The target is a bacterial Wzt C-terminal domain-containing protein.

Target sequence: MQILAALFIDDISMRQTPDSLTRLDLSGVQFTTKVSESFPLQLSPHLVVLIHSEPNGTGSGVLEVTYHLGNLEIARNVQPLEIEPGLFAYRLIRAELELQEPCRIYANCRIDKGDAIAVPYTIEN

Starting minibinder sequence: GNLFTQTYVFKLPKGHTIEEFIEKLKKAPSGGRKYTARLSDIKEPGITIGTLKVVVPESDEDNKLSFHELVEFFENYVDEVLAQ

Computed backbone of the complex, before any changes:
Amino acid sequence: MQILAALFIDDISMRQTPDSLTRLDLSGVQFTTKVSESFPLQLSPHLVVLIHSEPNGTGSGVLEVTYHLGNLEIARNVQPLEIEPGLFAYRLIRAELELQEPCRIYANCRIDKGDAIAVPYTIEN
Amino acid sequence: GNLFTQTYVFKLPKGHTIEEFIEKLKKAPSGGRKYTARLSDIKEPGITIGTLKVVVPESDEDNKLSFHELVEFFENYVDEVLAQ
Repeated sequence: MQILAALFIDDISMRQTPDSLTRLDLSGVQFTTKVSESFPLQLSPHLVVLIHSEPNGTGSGVLEVTYHLGNLEIARNVQPLEIEPGLFAYRLIRAELELQEPCRIYANCRIDKGDAIAVPYTIEN
Repeated sequence: GNLFTQTYVFKLPKGHTIEEFIEKLKKAPSGGRKYTARLSDIKEPGITIGTLKVVVPESDEDNKLSFHELVEFFENYVDEVLAQ
């Protein structure tokens, strides 16, 4: 399996075309948010990960997302993946972060021992 | 010290509800950890998807499992909770 893209977003929806194809609509693709609350702050941005299960693969894997503040891992999400070989899927992950101050975090996304994608997210006030 | 959040996404077997899982989770052995659970934000027809969460002190020793080992650990724990 391979990660095609990973993005922080406000929302995702699915729609069908008239010819019965599935489309994904991503809204609010973002790299920065401004918060009005004081710190320490609980923040739960959504991360979408777009995935391809190769036709000649097993269809199984583990998606890992680790959230980093500098060298410090502050949260992680793990989930097993079962995606029929040849198909595409998405996974929507609610990041669950406790932040002490304005910062930039990175979400490191990887499936098994594949290539990692690092997704930055900046929190300002 | 700092706190560290671990989350695990899982499919509930048919015939179980997230409310039942949450009630059983309250009674399950926890090894001194505090687990919570909720429905995942992902909705799939006919499938209940849960999220298990634990908040632990920041520690490299407590969290040195590989992600495959973490999935295996959480799968076994979910099964143990459901078997009560």

All structures and binding effects described here are predicted by computation, and none has been measured.

## Design 1: I42Q

I42Q, in a binder loop, is predicted to strengthen binding greatly. The starting binder cannot be placed reliably on the target, but this design can: Gln42 hydrogen-bonds to the backbone of target Tyr90 and Leu92 and rests against Tyr90 and Arg91. An amide can satisfy exposed backbone groups as isoleucine cannot, which probably explains the gain. This design becomes the current lead.

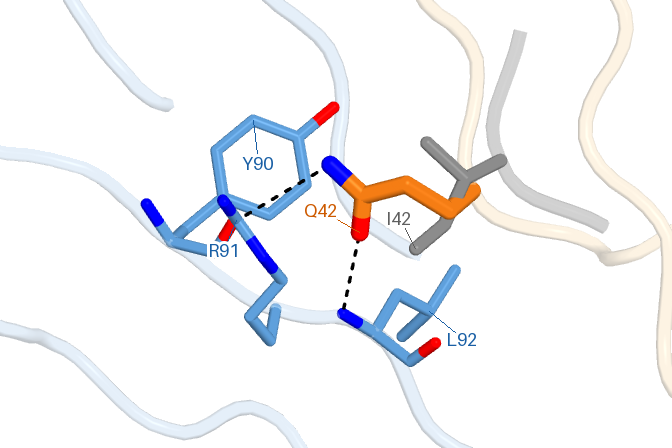
I42Q beside target Tyr90, Arg91 and Leu92, with the old side chain gray, the new one orange and target residues blue. The close-ups each come from a single predicted structure, whose polar contacts are dashed; some don't hold up in repeat predictions, and the text doesn't count them.

## Design 2: Q6V

Q6V, in the binder's first strand, is predicted to be tolerated. Both side chains only graze target Arg76, and the loss of binder Phe74's contact with target Val78 has no evident cost. The lead keeps Gln6.

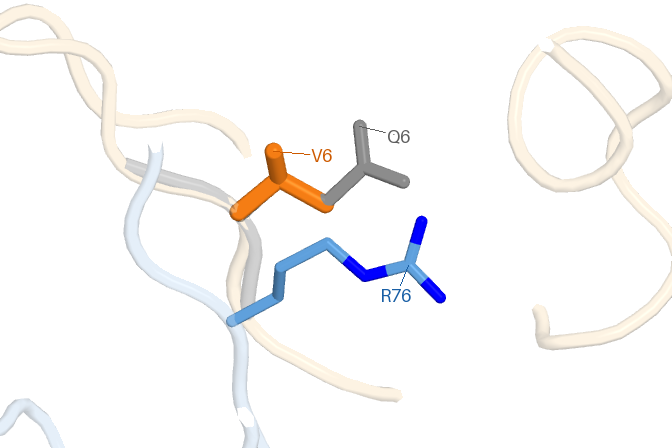
Q6V with target Arg76.

## Design 3: L3A

With L3A, predicted binding is essentially unchanged. Leu3, early in the first strand, only brushes target Ile74, and alanine makes no lasting contact, so there seems little to lose. Leucine stays.

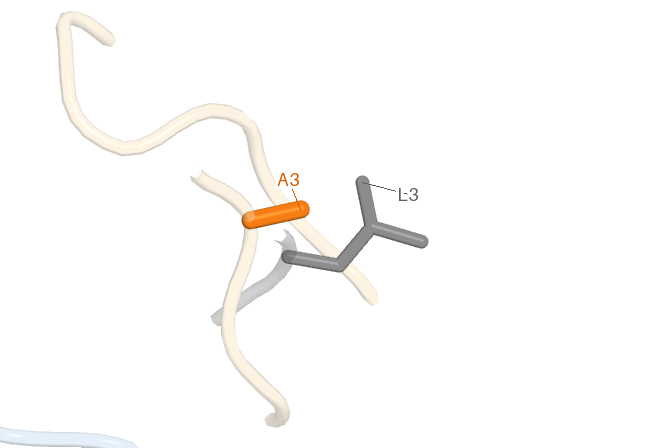
L3A, with no target residue near enough to show.

## Design 4: Y8K

Y8K is predicted to be severely damaging. Tyr8 extends from the first strand onto target Val78 and Pro80, whereas the lysine design has no dependable placement. A flexible, charged side chain is probably a poor substitute for a ring on this nonpolar patch. The lead retains Tyr8.

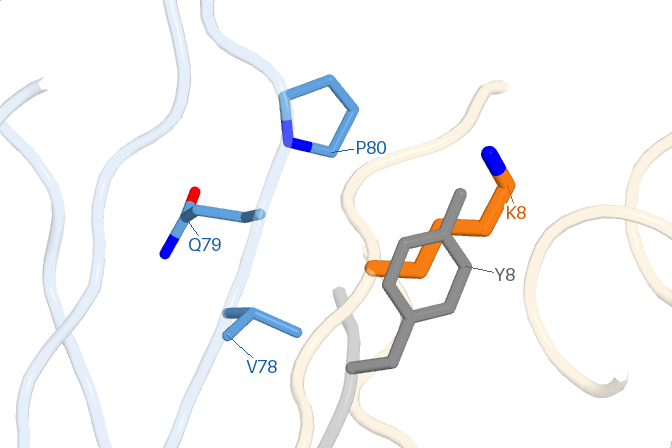
Y8K overlaid on the lead's pose, with target Val78, Gln79 and Pro80.

## Design 5: F4Y

F4Y leaves predicted binding about the same. Either ring at this first-strand position lies along target Glu73, Ile74, Ala75 and Arg76. Tyrosine adds hydrogen bonds to Glu73 and Arg76, and the backbone of binder Leu65 also bonds to that arginine. Such bonds may merely replace those made with water, and the change is not kept.

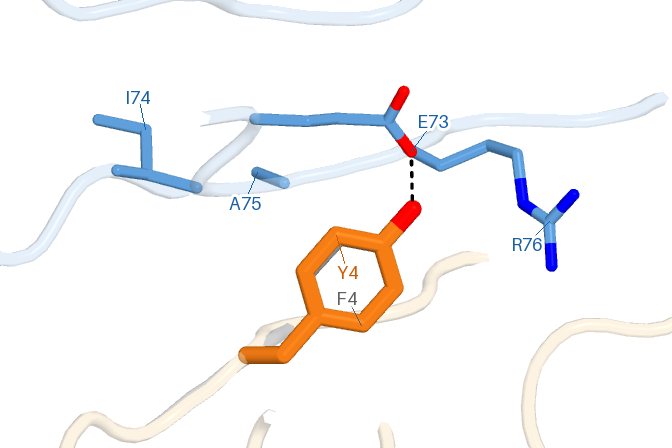
F4Y against target Glu73, Ile74, Ala75 and Arg76.

## Design 6: L65M

The loop change L65M is predicted to be neutral. Leu65 has only marginal contact with target Arg76, and methionine, similar in size and also nonpolar, makes no persistent contact. The current lead stands.

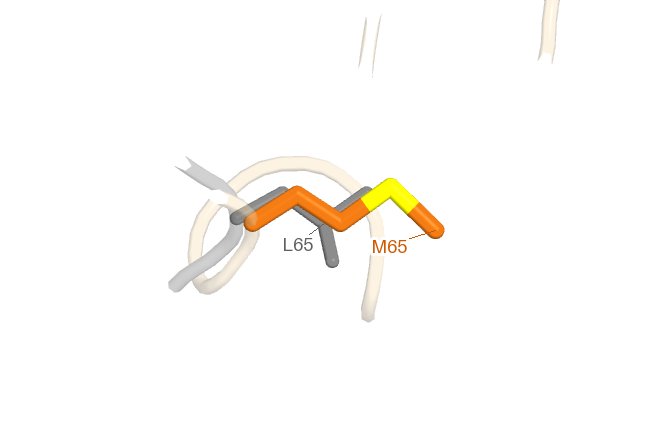
L65M, with no target residue within drawing range.

## Design 7: L70Y

L70Y, in the binder's second helix, gives a poorer predicted binder. Leu70 sits against target Val78, while tyrosine instead contacts and hydrogen-bonds to target Arg76. Binder Val71 also loses target Val78 and Pro80, and binder Gln42 no longer leans on target Tyr90. The new polar contact apparently cannot repay the lost packing, so Leu70 remains.

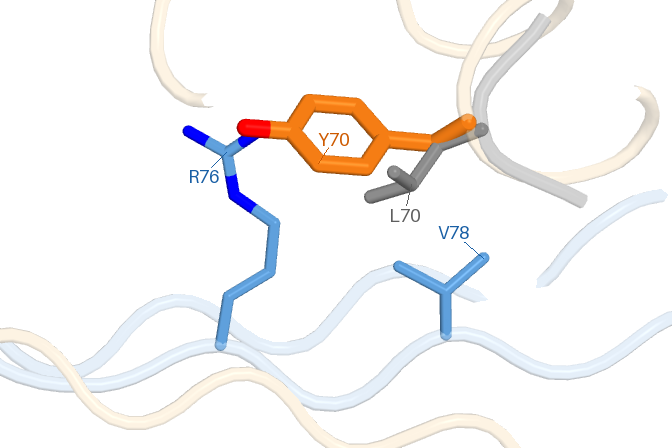
L70Y near target Arg76 and Val78.

## Design 8: L65W

Predicted binding is far weaker with L65W. Leu65 scarcely reaches target Arg76, yet with tryptophan no reliable complex emerges. The contacts do not explain this, though the tolerance of methionine suggests that the loop may not accommodate a bulky, rigid ring. The change is dropped.

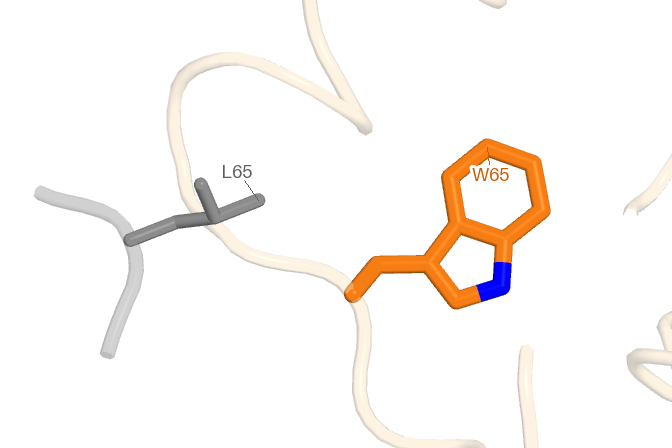
L65W overlaid on the lead's pose, with no target residue close enough to show.

## Design 9: D41S

D41S is predicted to weaken binding sharply. Asp41, next to Gln42 in the binder loop, forms a salt bridge with target Arg94, hydrogen-bonds to target His46, and nestles against that histidine and target Leu92. Serine is shorter and uncharged, so it probably cannot sustain this network, and the binder's position becomes uncertain. Asp41 is retained.

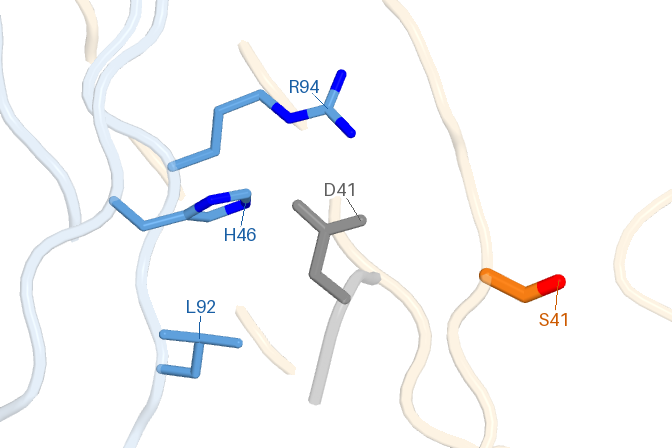
D41S overlaid on the lead's pose, with target His46, Leu92 and Arg94.

## Design 10: F67A

F67A, in the second helix, yields a much better predicted binder. Phe67 touches target Glu64 and Val78, while alanine touches only Glu64. Elsewhere, the backbone of binder Leu65 gains a hydrogen bond to target Arg76, and binder Tyr8 and Phe74 lose contact with target Pro80 and Val78, respectively.

These contacts do not readily explain so large a gain, especially as the same Leu65 bond accompanies F4Y without benefit. Removing the ring may let the helix settle with less crowding. The current lead now carries I42Q and F67A.

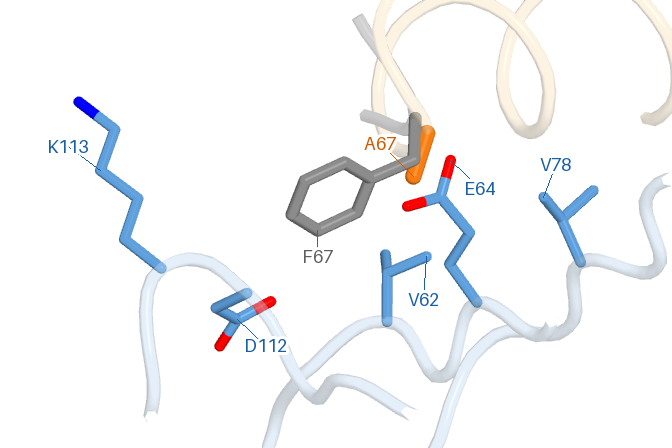
F67A among target Val62, Glu64, Val78, Asp112 and Lys113.

## Design 11: V9T

V9T is predicted to be tolerated, with no advantage over the new lead. Both residues pair the first strand's backbone with that of target Val78 and lie against target Gln79. Threonine keeps valine's branched shape and adds a hydrogen bond to target Asn77, which seems to count for little. Val9 stays.

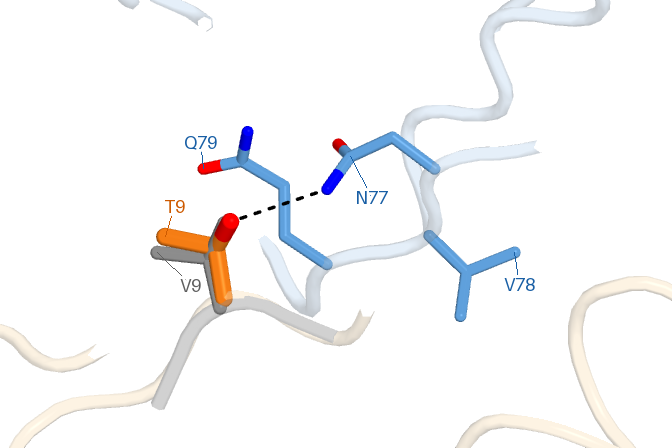
V9T alongside target Asn77, Val78 and Gln79.

## Design 12: F4V

F4V is predicted to be advantageous. Whereas Phe4 spans target Glu73 through Arg76, valine contacts only Ala75, and binder Asn2 now reaches target Leu72. Valine favors strand conformations and may seat this segment better than either aromatic ring, despite touching less of the target. F4V joins I42Q and F67A in the current lead.

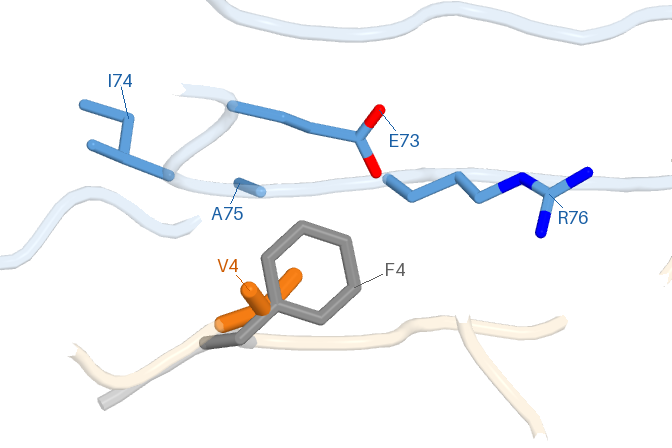
F4V facing target Glu73, Ile74, Ala75 and Arg76.

## Design 13: R38Y

R38Y, in the second strand, makes little difference to predicted binding. Arg38 forms a salt bridge with target Glu96 but also lies against the positively charged target Arg94. Tyrosine contacts both and hydrogen-bonds to Glu96, while binder Thr5 and Asp41 pick up packing with target Glu96 and Leu92, respectively. Losing an attraction along with a repulsion may roughly balance out. The lead keeps arginine.

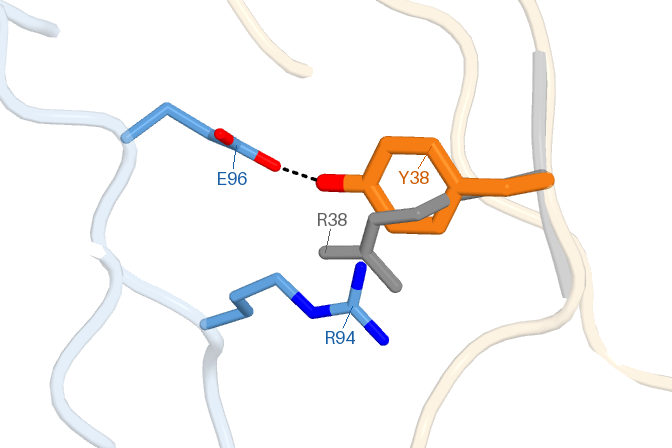
R38Y with target Arg94 and Glu96.

## Design 14: L3R

L3R is neither a better nor a poorer predicted binder. It trades leucine's glancing contact with target Ile74 for a salt bridge to target Glu98. Water may screen this charge pair, leaving little net benefit, and the change is not carried forward.

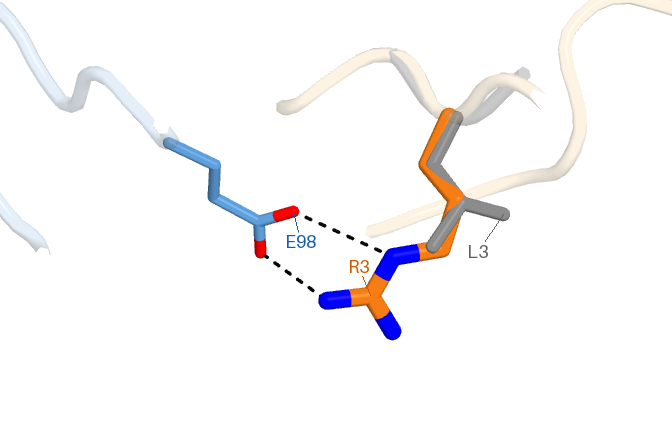
L3R with target Glu98.

## Design 15: V9M

Predicted binding holds level with V9M. Methionine preserves the backbone pairing with target Val78 and the contact with Gln79, and extends to target Ile93. Binder Glu44 gains a salt bridge to target Arg91, while binder Asp41 loses its packing against target His46. These shifts may offset each other, and the lead is unchanged.

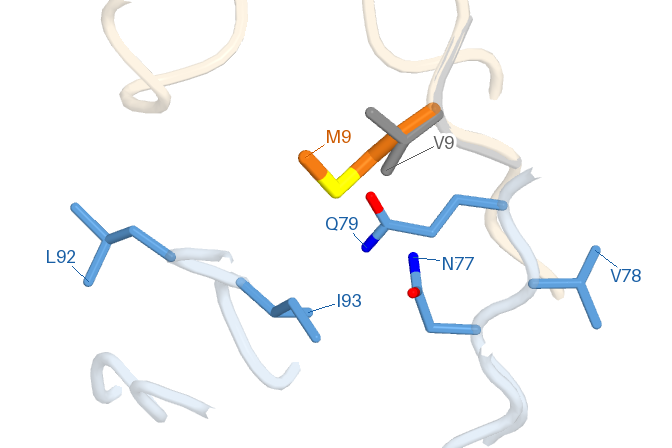
V9M near target Asn77, Val78, Gln79, Leu92 and Ile93.

## Design 16: L65E

L65E is predicted to be highly damaging. In the current lead, Leu65 hydrogen-bonds to target Arg76 through its backbone; with glutamate, no trustworthy binding arrangement is found. Glutamate has the same backbone groups, so that contact alone does not explain the loss. Its charge may disturb a loop suited to a medium-sized nonpolar residue. Leu65 is kept.

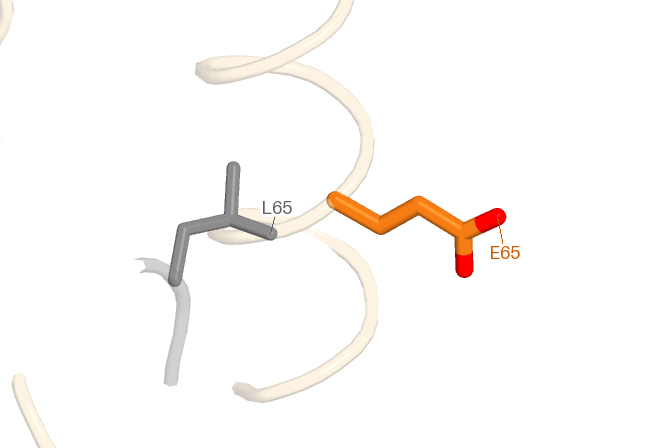
L65E overlaid on the lead's pose, with no target residue near enough to draw.

## What the predictions favor

The best design overall combines I42Q, F67A and F4V, and its predicted binding is far stronger than that of the start.

Final sequence: GNLVTQTYVFKLPKGHTIEEFIEKLKKAPSGGRKYTARLSDQKEPGITIGTLKVVVPESDEDNKLSAHELVEFFENYVDEVLAQ

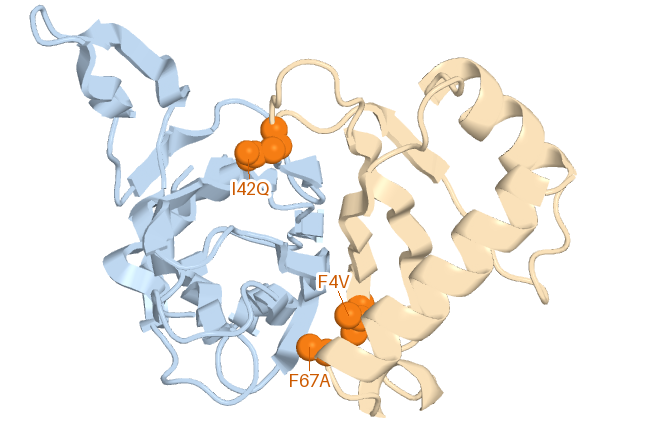
The final complex, with the target pale blue, the binder pale orange and the side chains changed by I42Q, F67A and F4V as orange spheres.

The predictions favor a binder strand that pairs with the target's backbone, here through Thr5, Thr7 and Val9 along target Ile74, Arg76 and Val78. On this strand they prefer compact valine to a ring at position 4, and tyrosine to lysine at position 8. Positions 3, 6 and 9 accept the alternatives tried.

The modelled nonpolar contact centers on target Val78, which is covered by binder Tyr8, Leu70, Val71 and Phe74. The second helix does better with small alanine at position 67 and with leucine rather than tyrosine at position 70. Its His68, never varied, touches target Val62 and hydrogen-bonds to target Asp112.

Among polar contacts, the predictions favor an acidic side chain at binder position 41 for target His46 and Arg94, and an amide at position 42 for the backbone of target Tyr90 and Leu92. Binder Arg38 and Lys53 form salt bridges with target Glu96, although tyrosine serves about as well at position 38.

The predictions argue against placing charge on the nonpolar patch, removing the Asp41 carboxylate, or putting a very bulky or acidic residue at binder position 65. An extra hydrogen bond or salt bridge does not by itself ensure stronger predicted binding, particularly when it comes at the expense of packing around target Val78.